Designing a minibinder against a Pseudothermotoga DUF4894 protein

This site on the DUF4894 domain-containing protein from Pseudothermotoga poses a problem of mixed chemistry. Hydrophobic side chains lie among charged residues and backbone groups, so a binder must cover the greasy parts while compensating the polar ones for the water they lose. We start from a helical minibinder of 64 residues. All structures and binding outcomes here come from computation rather than experiment.

Target sequence: MVAHKGRLWWVGRSGELLEVARTQDVLSKAYVSGLEIVNARLDESSLHLIEKLKPALDSLYIVEVIPNEKRVMLLKGVSLRFNDWEDLLRNLQALPEAIKRMEPRGEYFLSPQGLFYKLRGGDDEKR

Starting binder: MKLTYEEKEYMVDHFMSMRKKRRKEILDNFSDEEVRELYQLVKDVKGLPDDMTLEEFKEWAVNN

Modelled complex:
Amino acid sequence: MVAHKGRLWWVGRSGELLEVARTQDVLSKAYVSGLEIVNARLDESSLHLIEKLKPALDSLYIVEVIPNEKRVMLLKGVSLRFNDWEDLLRNLQALPEAIKRMEPRGEYFLSPQGLFYKLRGGDDEKR
Amino acid sequence: MKLTYEEKEYMVDHFMSMRKKRRKEILDNFSDEEVRELYQLVKDVKGLPDDMTLEEFKEWAVNN
Repeated sequence: MVAHKGRLWWVGRSGELLEVARTQDVLSKAYVSGLEIVNARLDESSLHLIEKLKPALDSLYIVEVIPNEKRVMLLKGVSLRFNDWEDLLRNLQALPEAIKRMEPRGEYFLSPQGLFYKLRGGDDEKR
Repeated sequence: MKLTYEEKEYMVDHFMSMRKKRRKEILDNFSDEEVRELYQLVKDVKGLPDDMTLEEFKEWAVNN
């Protein structure tokens, strides 16, 4: 799913917006935000990015993928940042255990070595 | 819709883990029926008051 004009959309293999996601999918499936959409279609670079990031989009622990910020939102309201998407992709299997140790609504950094650092606690700011 | 309690918990966590701006955009585009479905789901998991208006629930769901 991709975010566009206040809705979440399912996307075809060629980058076309197919249909608005149903409520059940909105509440249970990861989506991508911040992509450029012209005439109900993703450009080629955005489509390639989504294909590359598909393992993250298929994770049960990721809620939102934010490509232009190198950032994802996880369950428990946690924000996770990293330097490169490959750092996230190599460490997707660590998320289930890592999230258990994270403060709800906290902000964390995932290092190239696969270590999770707290940047900000869950009570430091309003969401 | 035959959801287990664990599935309800997951969906509530998923929605509430979105950023406030995204939750507001989604709720602003939901029909009243979609908002009622979400309210019932959140109520079953978190124990909200039974008598919230849809507008009261939307405000709660954005700000929490």

Each round makes one or two swaps in the best design so far, the incumbent, and is judged against it.

In round 1, the model says p.Arg19Asn/p.Ile26Leu leaves the interface about as strong, so the start remains the incumbent. The binder's loop residue Arg19 forms salt bridges with target Glu64 and Glu69 and lies against Ile66 and Met73, whereas asparagine makes only a backbone hydrogen bond to target Glu64. In helix 2, position 26 moves from target Val26 to Arg7 and Leu8. Binder Arg22 takes up a bridge to target Glu64, which may cushion the loss.

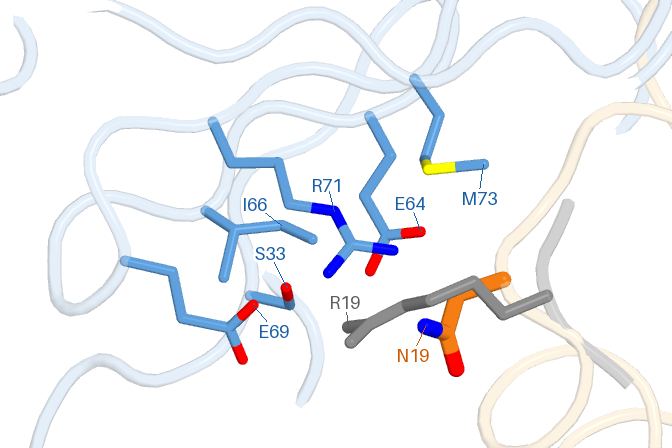
Close-up of p.Arg19Asn, with the old side chain gray, the new one orange and target residues, including Glu64 and Glu69, blue. The close-ups each come from a single predicted structure, whose polar contacts are dashed; some don't hold up in repeat predictions, and the text doesn't count them.

In round 2, the computed binding call for p.Met11Thr/p.His14Leu is a loss. Both sit in helix 1. Met11 covers target Gln24 and Leu27, while threonine only grazes Leu27. Leucine at 14 preserves the packing but cannot make histidine's hydrogen bonds to the target backbone at Leu27 and Lys29. Either swap could be responsible, and neither is kept.

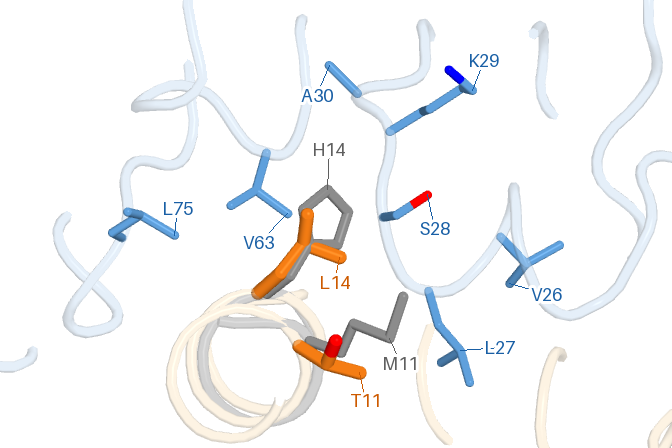
The p.Met11Thr/p.His14Leu swaps with target Leu27, Ser28, Lys29 and Val63.

Round 3's p.Leu3Tyr/p.Ile26Leu variant is predicted to gain affinity and becomes the incumbent. Tyr3, in the binder's N-terminal loop, reaches target Gln24, where leucine had no lasting contact. Leu26 again trades target Val26 for Arg7 and Leu8, and binder Asn29 and Glu34 gain a backbone hydrogen bond and a salt bridge, respectively, to that arginine. A fuller grip there may help, but the credit belongs to the pair.

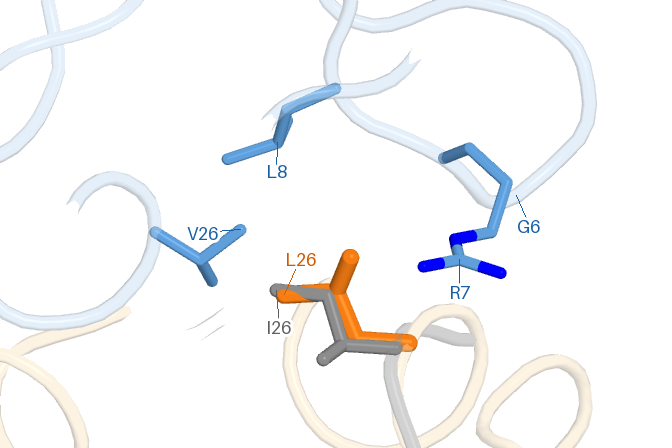
The p.Ile26Leu swap with target Arg7, Leu8 and Val26.

The modelled outcome of p.Met18Gly/p.Phe30Leu in round 4 is a large loss of binding, and both are dropped. In the incumbent's loops, Met18 rests against target Val26 and Tyr31, and Phe30 brushes target Arg7 and Val26. The variant cannot be placed reliably, so its contacts are unknown. Glycine plausibly removes an anchor and loosens the loop, though the second swap may contribute.

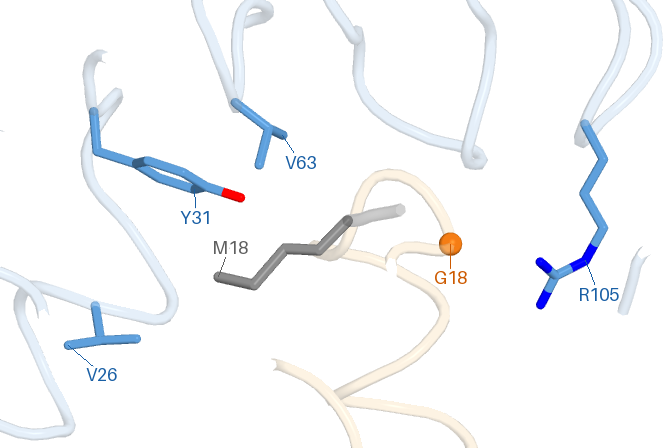
The p.Met18Gly site with target Val26, Tyr31 and Val63.

For round 5, the model says p.His14Leu/p.Leu38Tyr weakens the interface, so the incumbent stands. Position 38, in helix 3, meets target Leu27 with either side chain. Leu14 keeps histidine's neighbours but forfeits the hydrogen bond to the backbone of target Lys29. Leucine here has now featured in two losses, suggesting that the polar bond matters, although it had a partner each time.

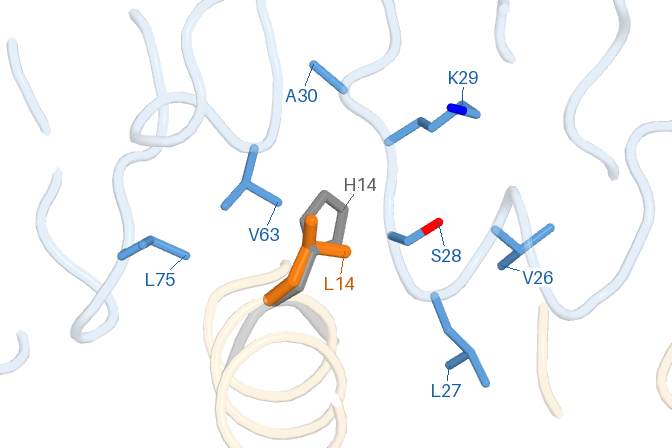
The p.His14Leu swap with target Leu27, Ser28, Lys29 and Val63.

The predicted call for p.Met18Leu/p.Glu34Gln in round 6 is a large loss, and the pair is discarded. Leu18 holds target Tyr31 but shifts from Val26 to Val63. In helix 3, Gln34 exchanges the salt bridge with target Arg7 for a hydrogen bond to Thr23, and binder Leu26 and Asn29 also let go of that arginine. Both swaps look conservative, yet one adds branching and the other removes a charge, and either could be costly.

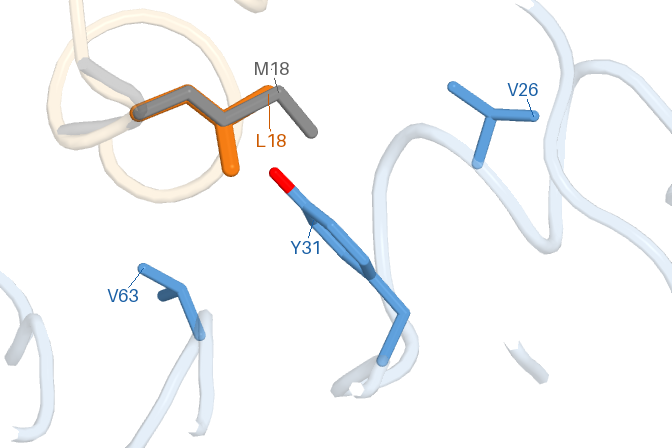
The p.Met18Leu swap with target Val26, Tyr31 and Val63.

Round 7's p.Tyr3Gln/p.Glu25Ser variant is expected to roughly match the incumbent's affinity and is not adopted. Gln3 loses target Gln24, but binder Met1 moves against it, perhaps compensating. Position 25, in helix 2, only skims target Gly6 either way.

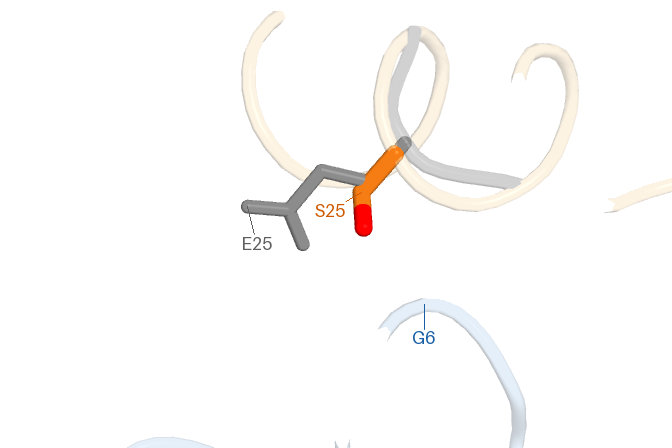
The p.Glu25Ser swap with target Gly6.

In round 8, the computed outcome of p.Phe15Ala/p.Arg22Lys is a loss of binding, so neither is kept. Lysine in helix 2 lies against target Tyr31 as arginine did, but alanine in helix 1 scarcely reaches target Leu27, which the phenyl ring covered. Lost hydrophobic burial seems the likelier cause, although binder Asn64 also loses its backbone hydrogen bond to target Arg105.

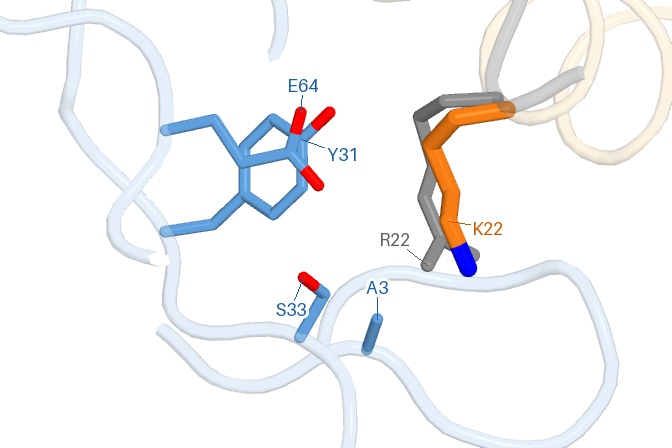
The p.Arg22Lys swap with target Tyr31, Ser33 and Glu64.

The model says round 9's p.Met11Asp/p.Arg19Glu weakens the interface, and the incumbent stays. Asp11 still touches target Leu27, but puts a charge against a hydrocarbon. Glu19 gains a salt bridge to target Arg71 while facing target Glu64 and Glu69, formerly arginine's partners, with a like charge. Both repulsion and the cost of desolvating aspartate are plausible penalties.

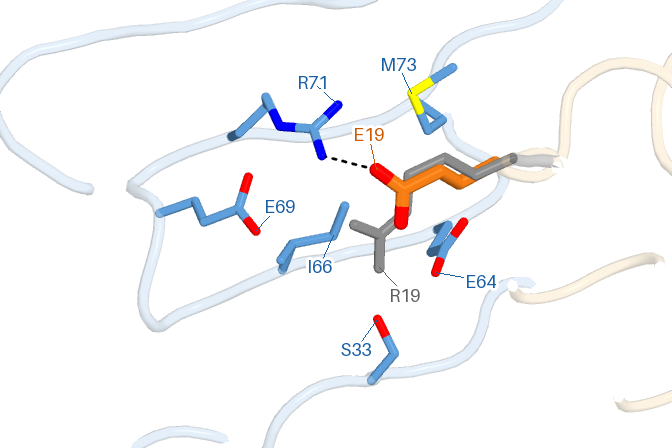
The p.Arg19Glu swap with target Glu64, Glu69 and Arg71.

In round 10, the modelled call for p.Tyr3Leu/p.Asp13Tyr is a loss, and both are dropped. Leu3 gives up target Gln24. In helix 1, Tyr13 leans on target Leu75 and Lys76 without aspartate's hydrogen bond to the Lys76 backbone. Nearby, binder Ser17 loses its bonds to the target backbone at Leu74 and Gly77, so the ring may be disturbing a close polar fit.

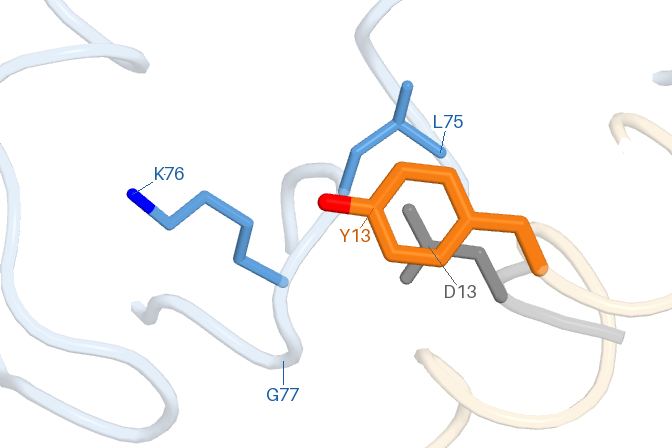
The p.Asp13Tyr swap with target Leu75, Lys76 and Gly77.

Round 11's p.Arg22Met variant is predicted to gain affinity and takes over as incumbent. This lone swap earns the credit, but the contacts do not explain it, since both side chains lie against target Tyr31. Methionine may simply cover the ring without a charge to desolvate, an advantage the earlier lysine would lack.

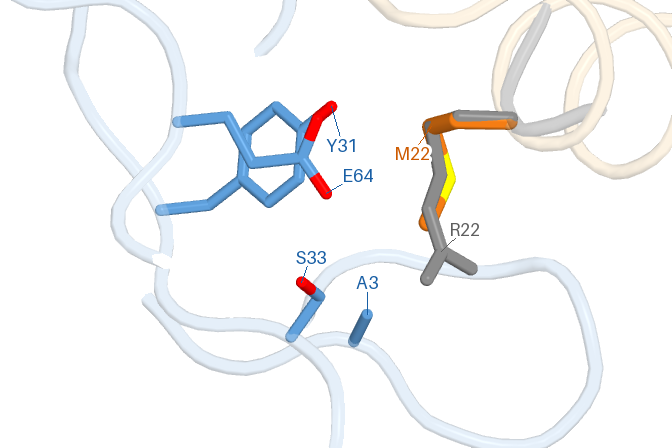
The p.Arg22Met swap with target Tyr31, Ser33 and Glu64.

The computed outcome of p.Asp13Glu in round 12 is no real change in binding, so aspartate stays. Glutamate preserves the contact with target Leu75 and the bond to the Lys76 backbone. The extra length seems tolerable, even though some contacts lapse elsewhere, including binder Arg19's bridge to target Glu69.

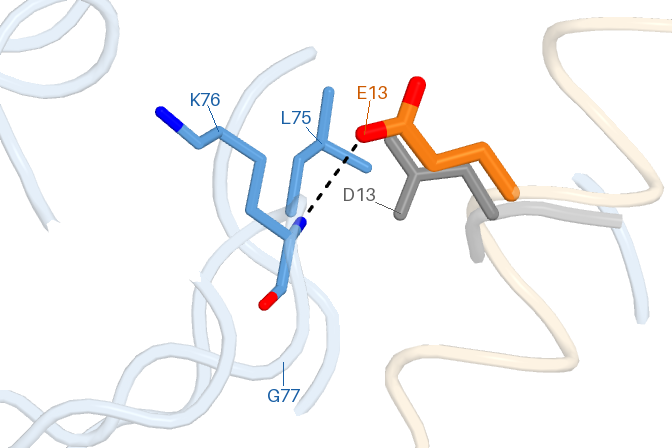
The p.Asp13Glu swap with target Leu75, Lys76 and Gly77.

In round 13, the model says p.Leu26Ile leaves binding much the same, and leucine is retained. Isoleucine keeps target Leu8 and exchanges Arg7 for Val26, while binder Tyr3 adds a hydrogen bond to target Gln24. This reversion cautions against crediting round 3 to leucine alone.

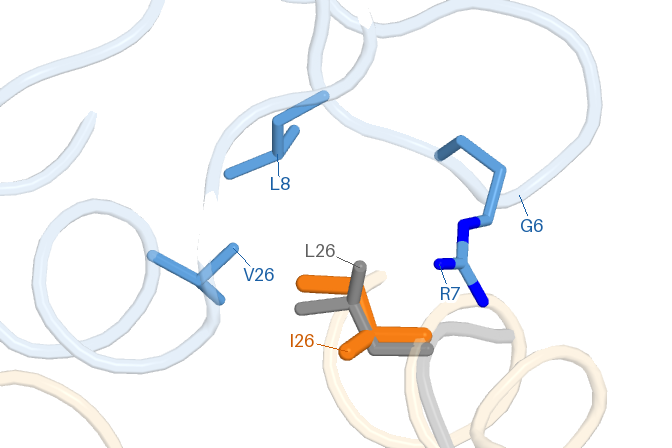
The p.Leu26Ile swap with target Arg7, Leu8 and Val26.

The predicted call for p.Ser31Thr/p.Leu38Val in round 14 is a gain, making this the incumbent. Binder loop position 31 has no persistent target contact before or after, and Val38 touches target Leu27 as leucine did. Binder Phe30, however, now settles against target Arg7 and Val26. The benefit may come from repacking within the binder, through either swap or both.

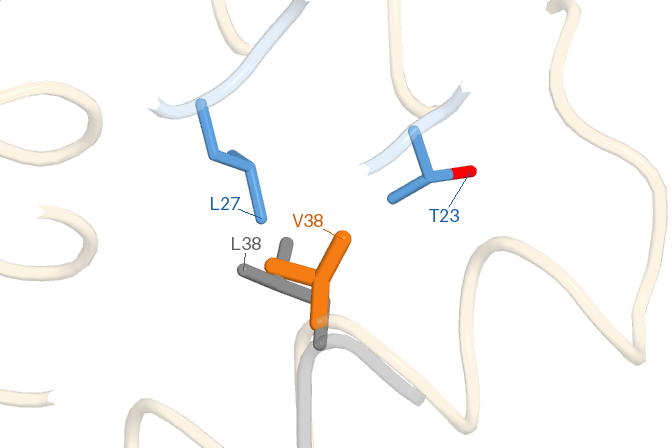
The p.Leu38Val swap with target Thr23 and Leu27.

Round 15's p.Lys20Arg/p.Val42Thr variant is expected to keep about the same affinity and is not carried forward. Either basic residue at 20, in helix 2, lies alongside target Arg127, and position 42, in helix 3, makes no lasting contact in either form.

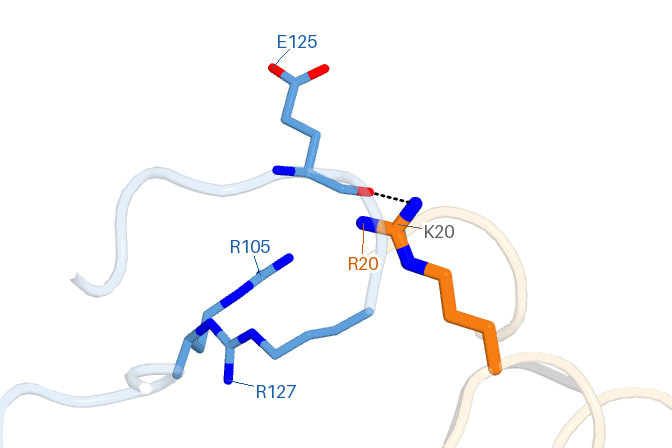
The p.Lys20Arg swap with target Arg105, Glu125 and Arg127.

In round 16, the modelled outcome of p.Ser17Tyr is a loss of binding, so serine stays. From helix 1, its hydroxyl bonds to the target backbone at Leu74, Lys76 and Gly77. Tyrosine offers only packing along that stretch, and binder Asp13 loses its hold on target Leu75 and Lys76. The ring is probably too large for this polar niche.

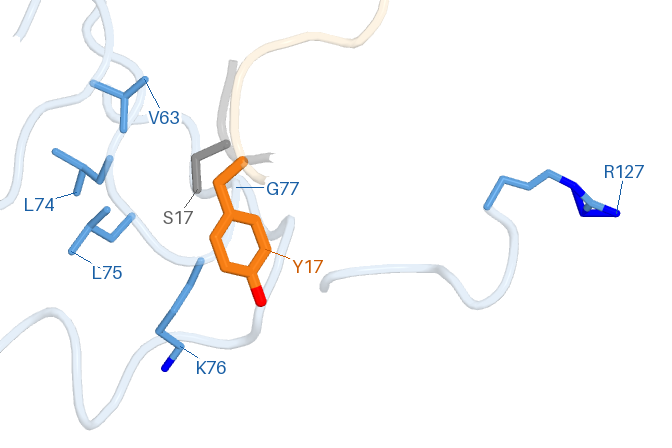
The p.Ser17Tyr swap with target Leu74, Leu75, Lys76 and Gly77.

For round 17, the model says p.Lys20Arg alone leaves binding essentially unchanged, and lysine remains. Arginine here loses the contact with target Arg127 and sits near the like charge of target Arg105, apparently at little cost.

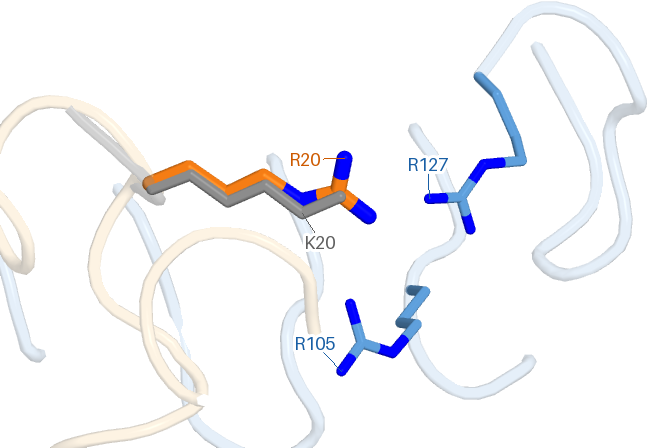
The p.Lys20Arg swap with target Arg105 and Arg127.

The best design overall is therefore the round 14 incumbent, p.Leu3Tyr/p.Arg22Met/p.Ile26Leu/p.Ser31Thr/p.Leu38Val. It is predicted to bind far better than the start, and its interface is modelled with confidence.

Final binder: MKYTYEEKEYMVDHFMSMRKKMRKELLDNFTDEEVREVYQLVKDVKGLPDDMTLEEFKEWAVNN

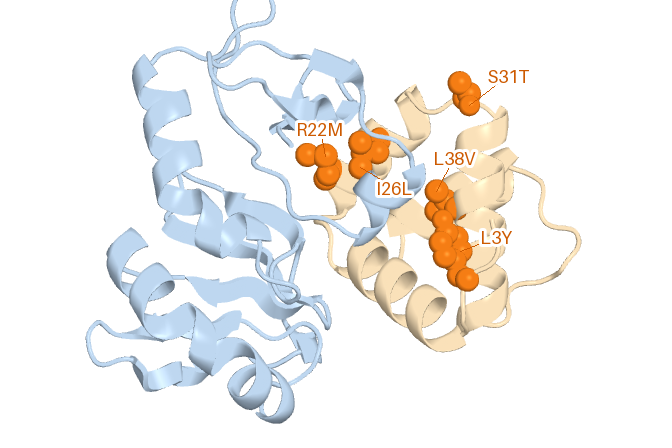
The whole final complex, with the target pale blue, the binder pale orange and side chains that differ from the start as orange spheres.

Against this target, the predictions favor a hydrophobic centre held by precise polar contacts. Binder Met11, Phe15 and Val38 gather around target Leu27, binder Met18 spans target Val26 and Tyr31, and methionine is preferred to arginine at 22, against that same tyrosine. Binder Tyr10, Asp13, His14 and Ser17 bond to the target backbone, with either acid acceptable at 13 and small, polar serine preferred to tyrosine at 17. Binder Leu26, Asn29, Phe30 and the acidic Glu34 surround target Arg7, though isoleucine also serves at 26. Binder Arg19 complements target Glu64 and Glu69, and asparagine there is seen to be tolerated only with binder Arg22 still present.

The predictions argue against bulky rings at binder positions 13, 17 and 38, short polar residues at 11, leucine at 14, alanine at 15 and an acid at 19. The largest predicted losses accompany replacement of Met18, together with Phe30 or Glu34. Apart from the one at position 17, these warnings come from paired swaps, so the blame on any single residue remains an inference.